The target is NADH-quinone oxidoreductase subunit C/D, or possibly one domain of it, from an unclassified member of Candidatus Heimdallarchaeota: MANKNLSLEEIEKKITSEFSDSETRIDPEARLNVFVENSKLLDVANYIKHELGFNHPNMCTATDTKEVIEVLWHVDNVIDDKILILRTNTDRDNSIVFSLTPVWKGMNWHERETYDLLGVKFDGHPDLRRLLLPDNWEGHPLREDYVYRKPNYRKLEDL

The starting binder is a 124-residue nanobody (VHH): QVQLVESGGGSVQAGGSLRLSCAASGSIDDSWGMAWFRQAPGKGREGVAVIAHSTYYADAVKGRFTISQDNAKNTLYLQMNSLKPEDTAMYYCAARDLSKDTPGSPVTEDDAYWGQGTQVTVSS

Computed backbone of the complex, before any changes:
């Protein structure tokens, strides 16, 4: 556990020193945004948790920007009262990122929600399946390209 | 058994605000996922906002709409600000009891409840 309550600026410098190709920004709501490629996602997440004390998984979500899908994990250092948003982009047609459940077990249902609503697959998630919508629901209703289709009736017999 | 009843729809000029309510006939709590969907004339039904373990918004409404719930009143809300003509639609409330999720078991249609809808019309 860190023995000093670091400022967001000090945390930012530690991250960029350890991961020189990361991009960071402190937003007007005083949250540290960390942009990383998917290939570095687990390494950065482990550093943020174990070296910087961000132990509390708060949420996972995604945004369809029409060009890419951006996936966001919100994690908190509850002791030092700091909020960090870890961000990565993925392709809209093949939306796959690493699951962060190996780092924060509490991301399990958050990632299932994001998969269900926005169609992001989380590689390494132990039980990736719909949580909110029925299994026979076609598509992911919060995507910008979503077109509702009635469920296929033959799937009702599988239930 | 849960019944959902939407209210608060109506006509408003662009730039205006409306607050939709969805009253539930049974107790709802933090173990429930709640959502607003909408359907414009001649279009498919699309997701608007979801509150479960996290809160999610369609990109088209981000920053303008806020989903919230009041468990003491068994009510889901959608605060709709800066309304645009493209927000014109029938708005539907949906709910699912997430405590009934079982690992390895698929979600079924019987696990979700839907309201009848409330009309929102935004004029130029």

The site on the target spans strand residues between N58 and D64, helical residues from W109 to L117, and loops that include R129, L131 to W137 and P141 to Y148. The binder's CDR2 faces the strand and helix, CDR3 lies mainly along the loops, and the framework meets target W137 and P141. Both chains are numbered sequentially, without an antibody numbering scheme, and all mutations are in the binder. All structures and effects on binding described here come from computational prediction, and none is a laboratory measurement. Each design is built on, and compared with, the best one so far, called the working design.

The first design is M34L+Y56H. M34 in CDR1 has no steady target contact, while Y56 in CDR2 rests against target T61, E113, L117 and L142 and hydrogen-bonds to E113 and the C60 backbone. Predicted affinity increases greatly, and this becomes the working design. H56 gives up C60 and L142 but hydrogen-bonds to both T61 and E113, and binder D59 gains contact with target T63 and D64. The smaller ring, with two polar nitrogens, may suit this partly polar spot. L34 still makes no steady contact, but an indirect contribution cannot be excluded.

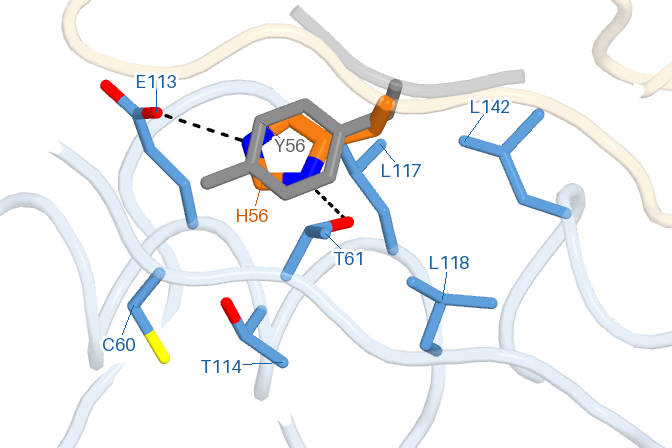
Y56H is shown near target C60, T61, E113 and L117, with the old side chain in gray, the new one in orange and target residues in blue. Throughout, dashed lines are the polar contacts of just the one model drawn; only those that persist from model to model count as bonds in the text.

A52H+S54F alters two CDR2 positions. A52 only grazes target E113 and L132, whereas S54 touches M59 and hydrogen-bonds to H110, the C60 backbone and, through its own backbone, E113. The pair is computed to be strongly unfavorable and is dropped. H52 reaches target W109 and F54 lies against N58 and M59, but the serine's hydrogen bonds disappear, as do those from binder H53 to target E113. The added bulk probably displaces this polar part of the loop.

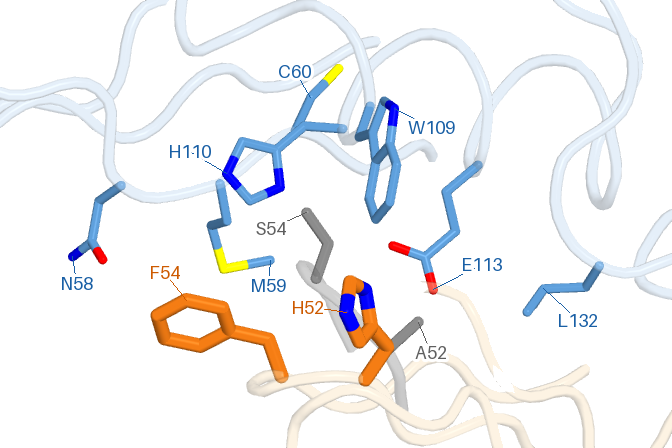
S54F and A52H are shown with target N58, M59, C60, W109, H110 and E113.

S54R+A112T replaces the same hydrogen-bonding serine along with A112, a CDR3 residue with no steady target contact. This design is a poorer predicted binder and is not kept. T112 touches target P134 and hydrogen-bonds to the L132 backbone, but R54 retains only M59, and binder H56 loses target T61. The losses in CDR2 appear to outweigh the new contacts.

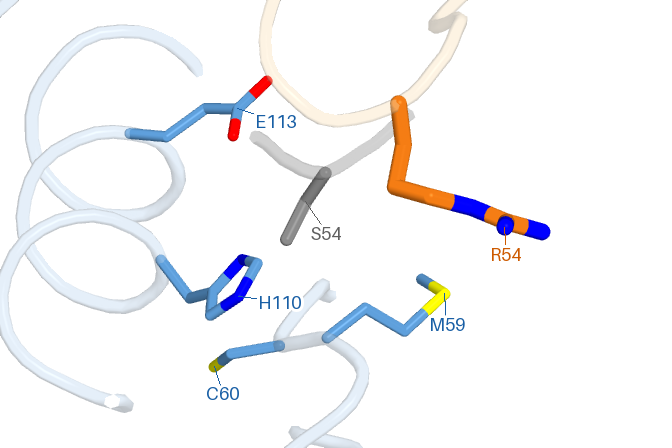
S54R is shown with target M59, C60, H110 and E113.

S54D+R96Y changes S54 together with R96 in CDR3, which lies against target L132 and hydrogen-bonds to the L131 backbone. The mutations are predicted to impair binding severely and are discarded. The model cannot place this variant reliably, so its contacts are unknown. Aspartate might be repelled by target E113, and tyrosine might not reproduce the arginine's hydrogen bond.

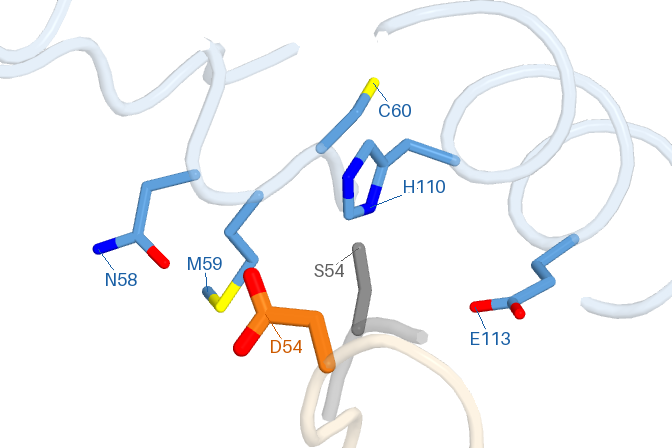
S54D is shown near target M59, C60, H110 and E113, with the variant overlaid on the working design's pose.

D101G removes a CDR3 side chain that forms salt bridges with target R112 and R129 and touches L131. Predicted affinity decreases, so D101 stays. Glycine hardly reaches either arginine. Because this mutation stands alone, it supports a role for negative charge at this basic patch, although glycine may also loosen the loop.

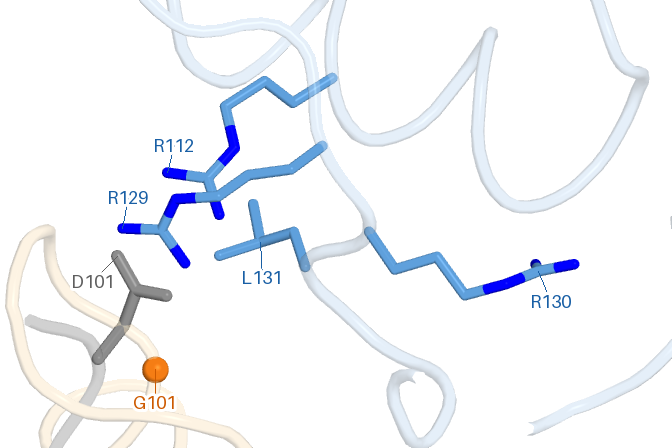
D101G is shown with target R112, R129, R130 and L131.

In S54V+L98V, valine replaces both the CDR2 serine and L98, a CDR3 residue resting on target L131 and L132. The combination is expected to reduce affinity sharply and is set aside. V54 keeps M59 and the backbone hydrogen bond to E113 but loses the bonds to C60 and H110, as fits the absence of a hydroxyl. V98 trades L132 for W109, and binder D59 and K62 lose their contacts with target T63. Either mutation could contribute.

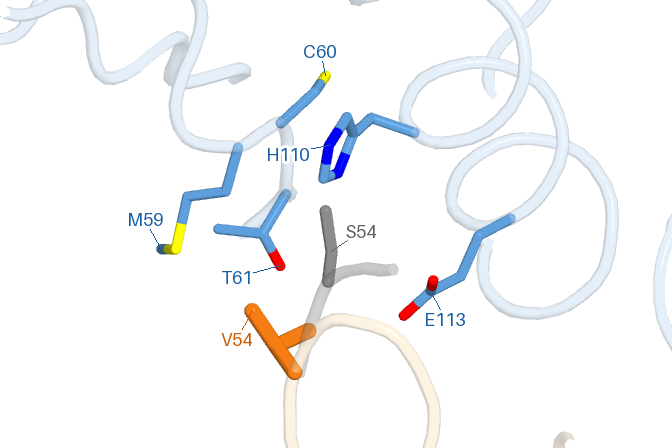
S54V is shown with target M59, C60, T61, H110 and E113.

A58L+L98Q enlarges A58 in CDR2, which just brushes target L142, and puts a polar side chain in place of the leucine beside target L131 and L132. The result is computed to be unfavorable, leaving the working design unchanged. L58 makes fuller contact with L142, but Q98 keeps only L132. An amide is plausibly a poorer partner for these leucines, though the two mutations are not tested separately.

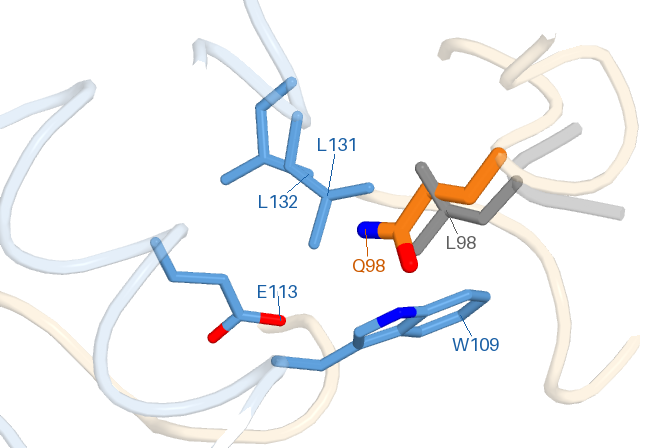
L98Q is shown with target W109, E113, L131 and L132.

T55I+R96A changes T55, a CDR2 residue in marginal contact with target M59 and T61, and truncates the arginine that meets target L131 and L132. This is a much poorer predicted binder, and neither mutation is carried forward. No dependable bound structure emerges. Alanine cannot supply the arginine's reach or side-chain hydrogen bonding, which offers one explanation, but T55I may also matter.

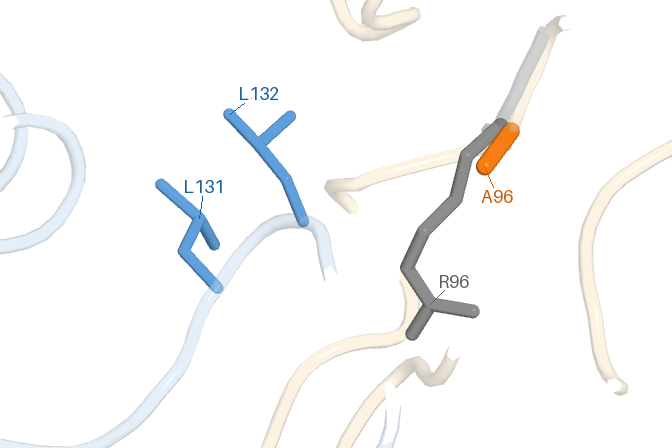
R96A is shown near target L131 and L132, with the variant overlaid on the working design's pose.

R96A+V107W pairs that truncation with a larger residue at V107, which sits against target L133 and P134 and forms a backbone-to-backbone hydrogen bond with D135. Predicted affinity falls steeply, and the design is dropped. Its placement on the target is again uncertain. Tryptophan could crowd the target loop, but the R96A shared with the previous design prevents a separate judgment of it.

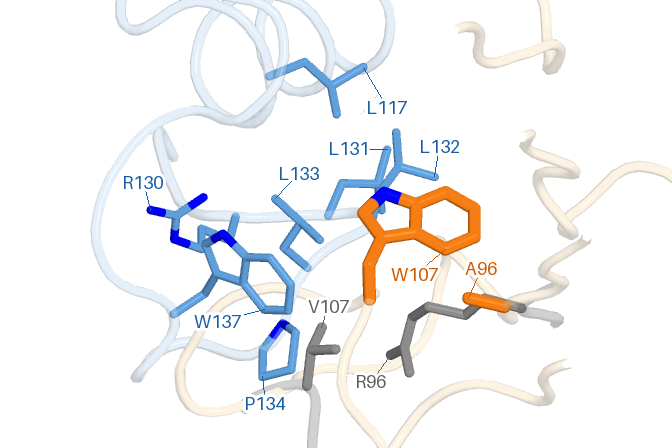
V107W and R96A are shown near target L131 to P134 and W137, with the variant overlaid on the working design's pose.

D110E lengthens an acidic CDR3 side chain that has no steady target contact. Predicted affinity is essentially unchanged, and D110 is retained. E110 likewise stays clear of the target, consistent with a conservative change outside the interface.

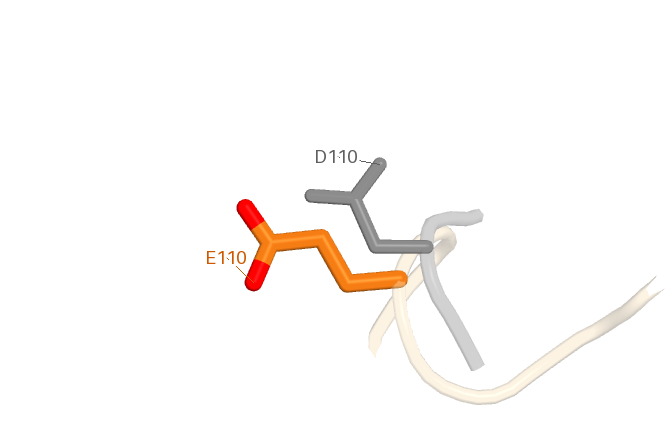
D110E is shown with no target residue close enough to be drawn.

R96N changes only the arginine that touches target L132 and hydrogen-bonds to the L131 backbone. It is predicted to impair binding greatly and is not adopted. N96 hydrogen-bonds to the L132 backbone instead, losing both original interactions. A short, neutral polar residue thus seems unable to stand in for arginine, whose length or charge may be needed. The same loss could account for the earlier designs carrying R96Y or R96A.

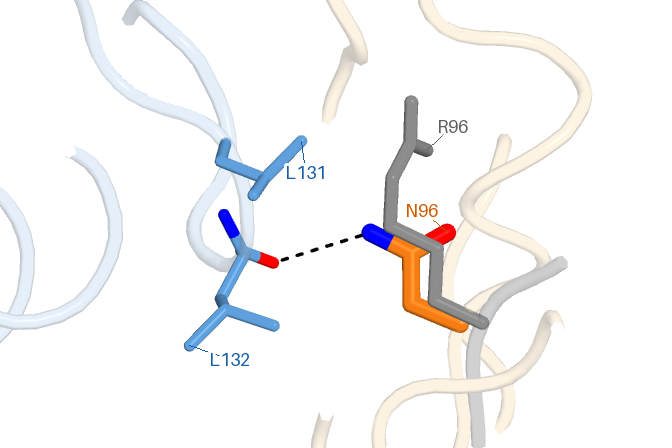
R96N is shown with target L131 and L132.

S105R+E109D alters two CDR3 residues: S105 has no steady contact in the working design, and E109 touches target P134. The pair is expected to enhance affinity and becomes the working design. R105 only skims target R129, D109 keeps P134, and binder L98 and D101 gain contact with target W109. CDR3 may settle differently, but the mutated residues' own contacts do not explain the gain, and neither can be credited alone.

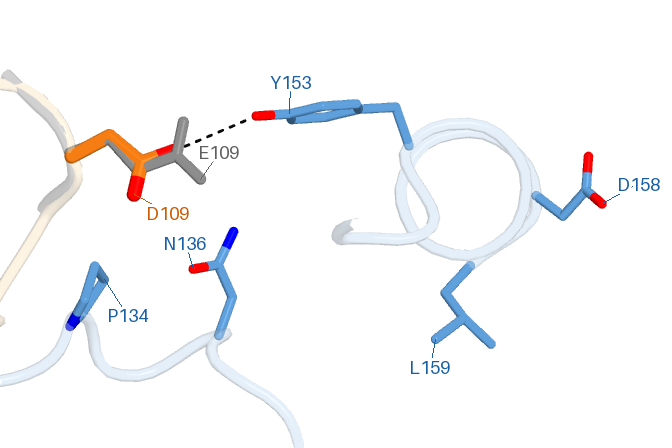
E109D is shown with target P134, N136, Y153, D158 and L159.

A52V+L98A enlarges A52, now against target E113, and shortens L98, now against target W109, L131 and L132. The change is computed to be highly unfavorable and is discarded. The model finds no reliable binding arrangement. Crowding at position 52 and lost hydrophobic contact at position 98 are both plausible, and both fit the earlier variants at these positions.

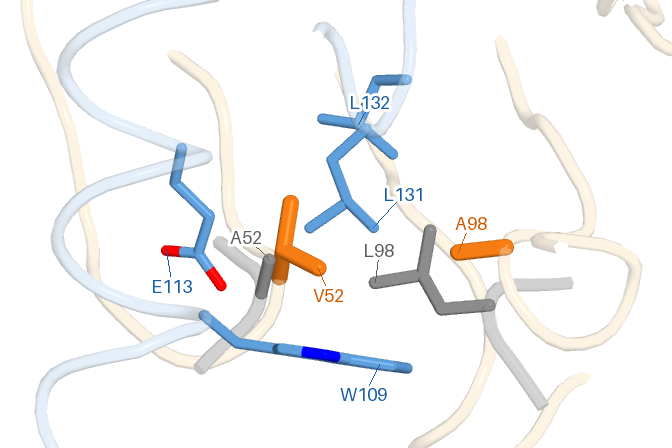
L98A and A52V are shown with target W109, E113, L131 and L132.

A112L extends the CDR3 alanine, which still makes no steady target contact. The mutation is predicted to improve binding and joins the working design. L112 reaches target P134, and binder V50 gains contact with target L132. The likely benefit is added nonpolar contact with the proline ring. Threonine also reached P134 earlier, but any benefit it offered may have been masked by S54R.

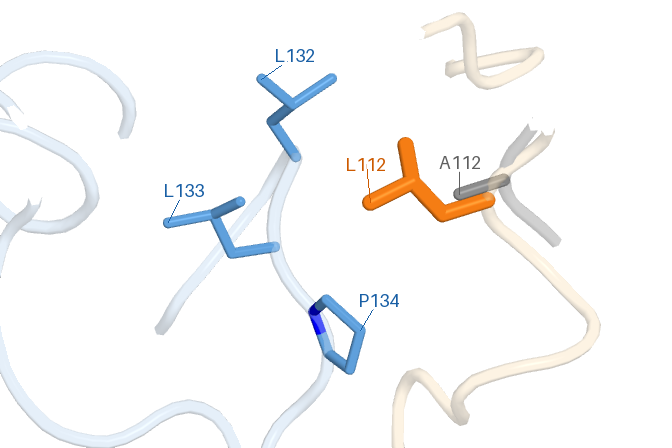
A112L is shown with target L132, L133 and P134.

V50W+S54T changes V50 in CDR2, which contacts target L117 and L132, and adds a methyl group to the serine bonded to target C60, H110 and E113. Predicted affinity decreases substantially, so the working design stands. W50 adds target L133, and T54 keeps M59 and a hydrogen bond to E113, but the bonds to C60 and H110 are lost. A hydroxyl alone may be insufficient at position 54, or the bulky tryptophan may shift CDR2.

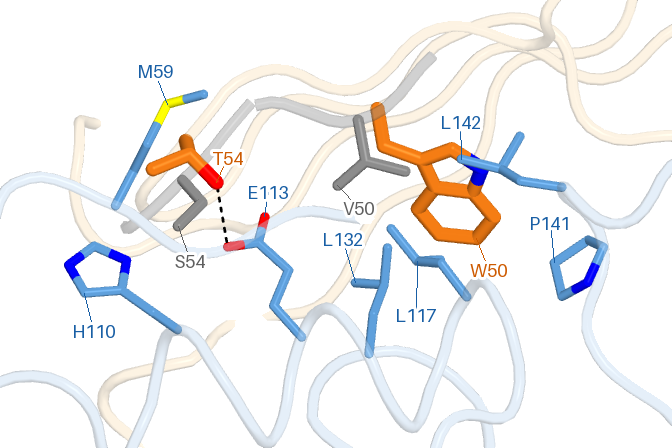
S54T and V50W are shown with target M59, H110, E113, L117, L132 and L142.

H53I+D109F replaces H53 in CDR2, which lies against target W109 and E113 and hydrogen-bonds to E113 through both side chain and backbone, and D109, now only loosely near target P134, N136 and L156. This design is a poorer predicted binder and is not kept. I53 adds target H110 and L131, and F109 reaches L159. However, the side-chain bond to E113 is gone, and binder S54 loses its bond to target C60. The extra nonpolar contact apparently does not make up for these polar interactions.

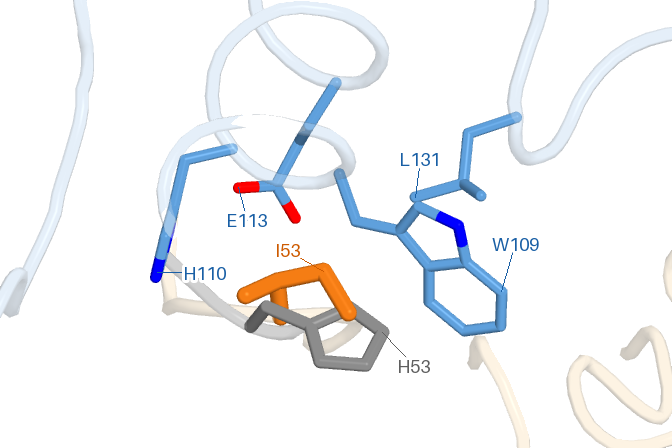
H53I is shown with target W109, H110, E113 and L131.

T55M lengthens the CDR2 residue that lightly touches target M59 and T61. The effect on binding is computed to be about neutral, and T55 stays. M55 makes the same faint contacts, suggesting that extra length gains little here.

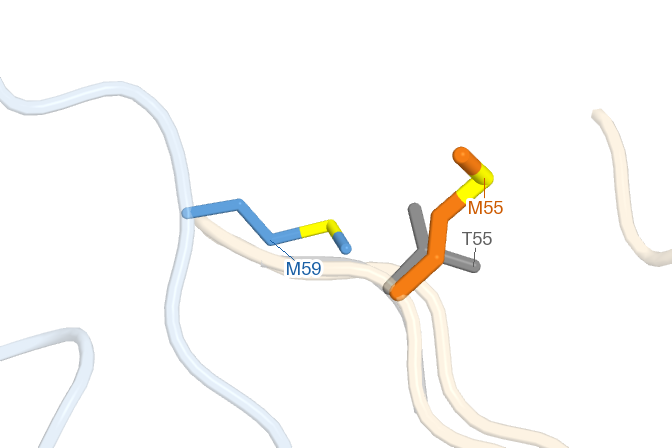
T55M is shown with target M59.

The best design overall carries M34L+Y56H+S105R+E109D+A112L. It is a much better predicted binder than the starting nanobody, and its interface is modelled with confidence.

Final sequence: QVQLVESGGGSVQAGGSLRLSCAASGSIDDSWGLAWFRQAPGKGREGVAVIAHSTHYADAVKGRFTISQDNAKNTLYLQMNSLKPEDTAMYYCAARDLSKDTPGRPVTDDDLYWGQGTQVTVSS

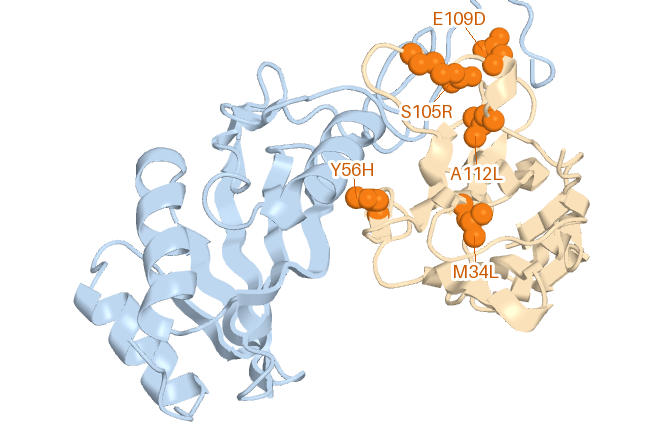
The whole final complex is shown with the target in pale blue, the binder in pale orange and side chains that differ from the start as orange spheres.

For this target, the predictions favor a compact, hydrogen-bonding CDR2 around target E113. That means histidine at binder positions 53 and 56, serine at 54 to reach target C60 and H110, and small residues at 50 and 52. Every design replacing S54 has lower predicted affinity, although each also carries another mutation, and the evidence for the other CDR2 preferences likewise comes from paired changes.

In CDR3, single mutations give the clearest support: the predictions favor arginine at 96 against target L131 and L132, aspartate at 101 between target R112 and R129, and leucine at 112 against target P134. Paired changes also favor keeping L98 and adopting R105 with D109. Binder V107 along target L133 to D135, and framework F37, G47 and W114 at target W137 and P141, complete the modelled interface, though none is tested alone. T55M and D110E make little predicted difference. The changes to avoid are those that shorten R96, strip the charge from D101, or trade the hydrogen bonds of CDR2 for bulk or nonpolar contact.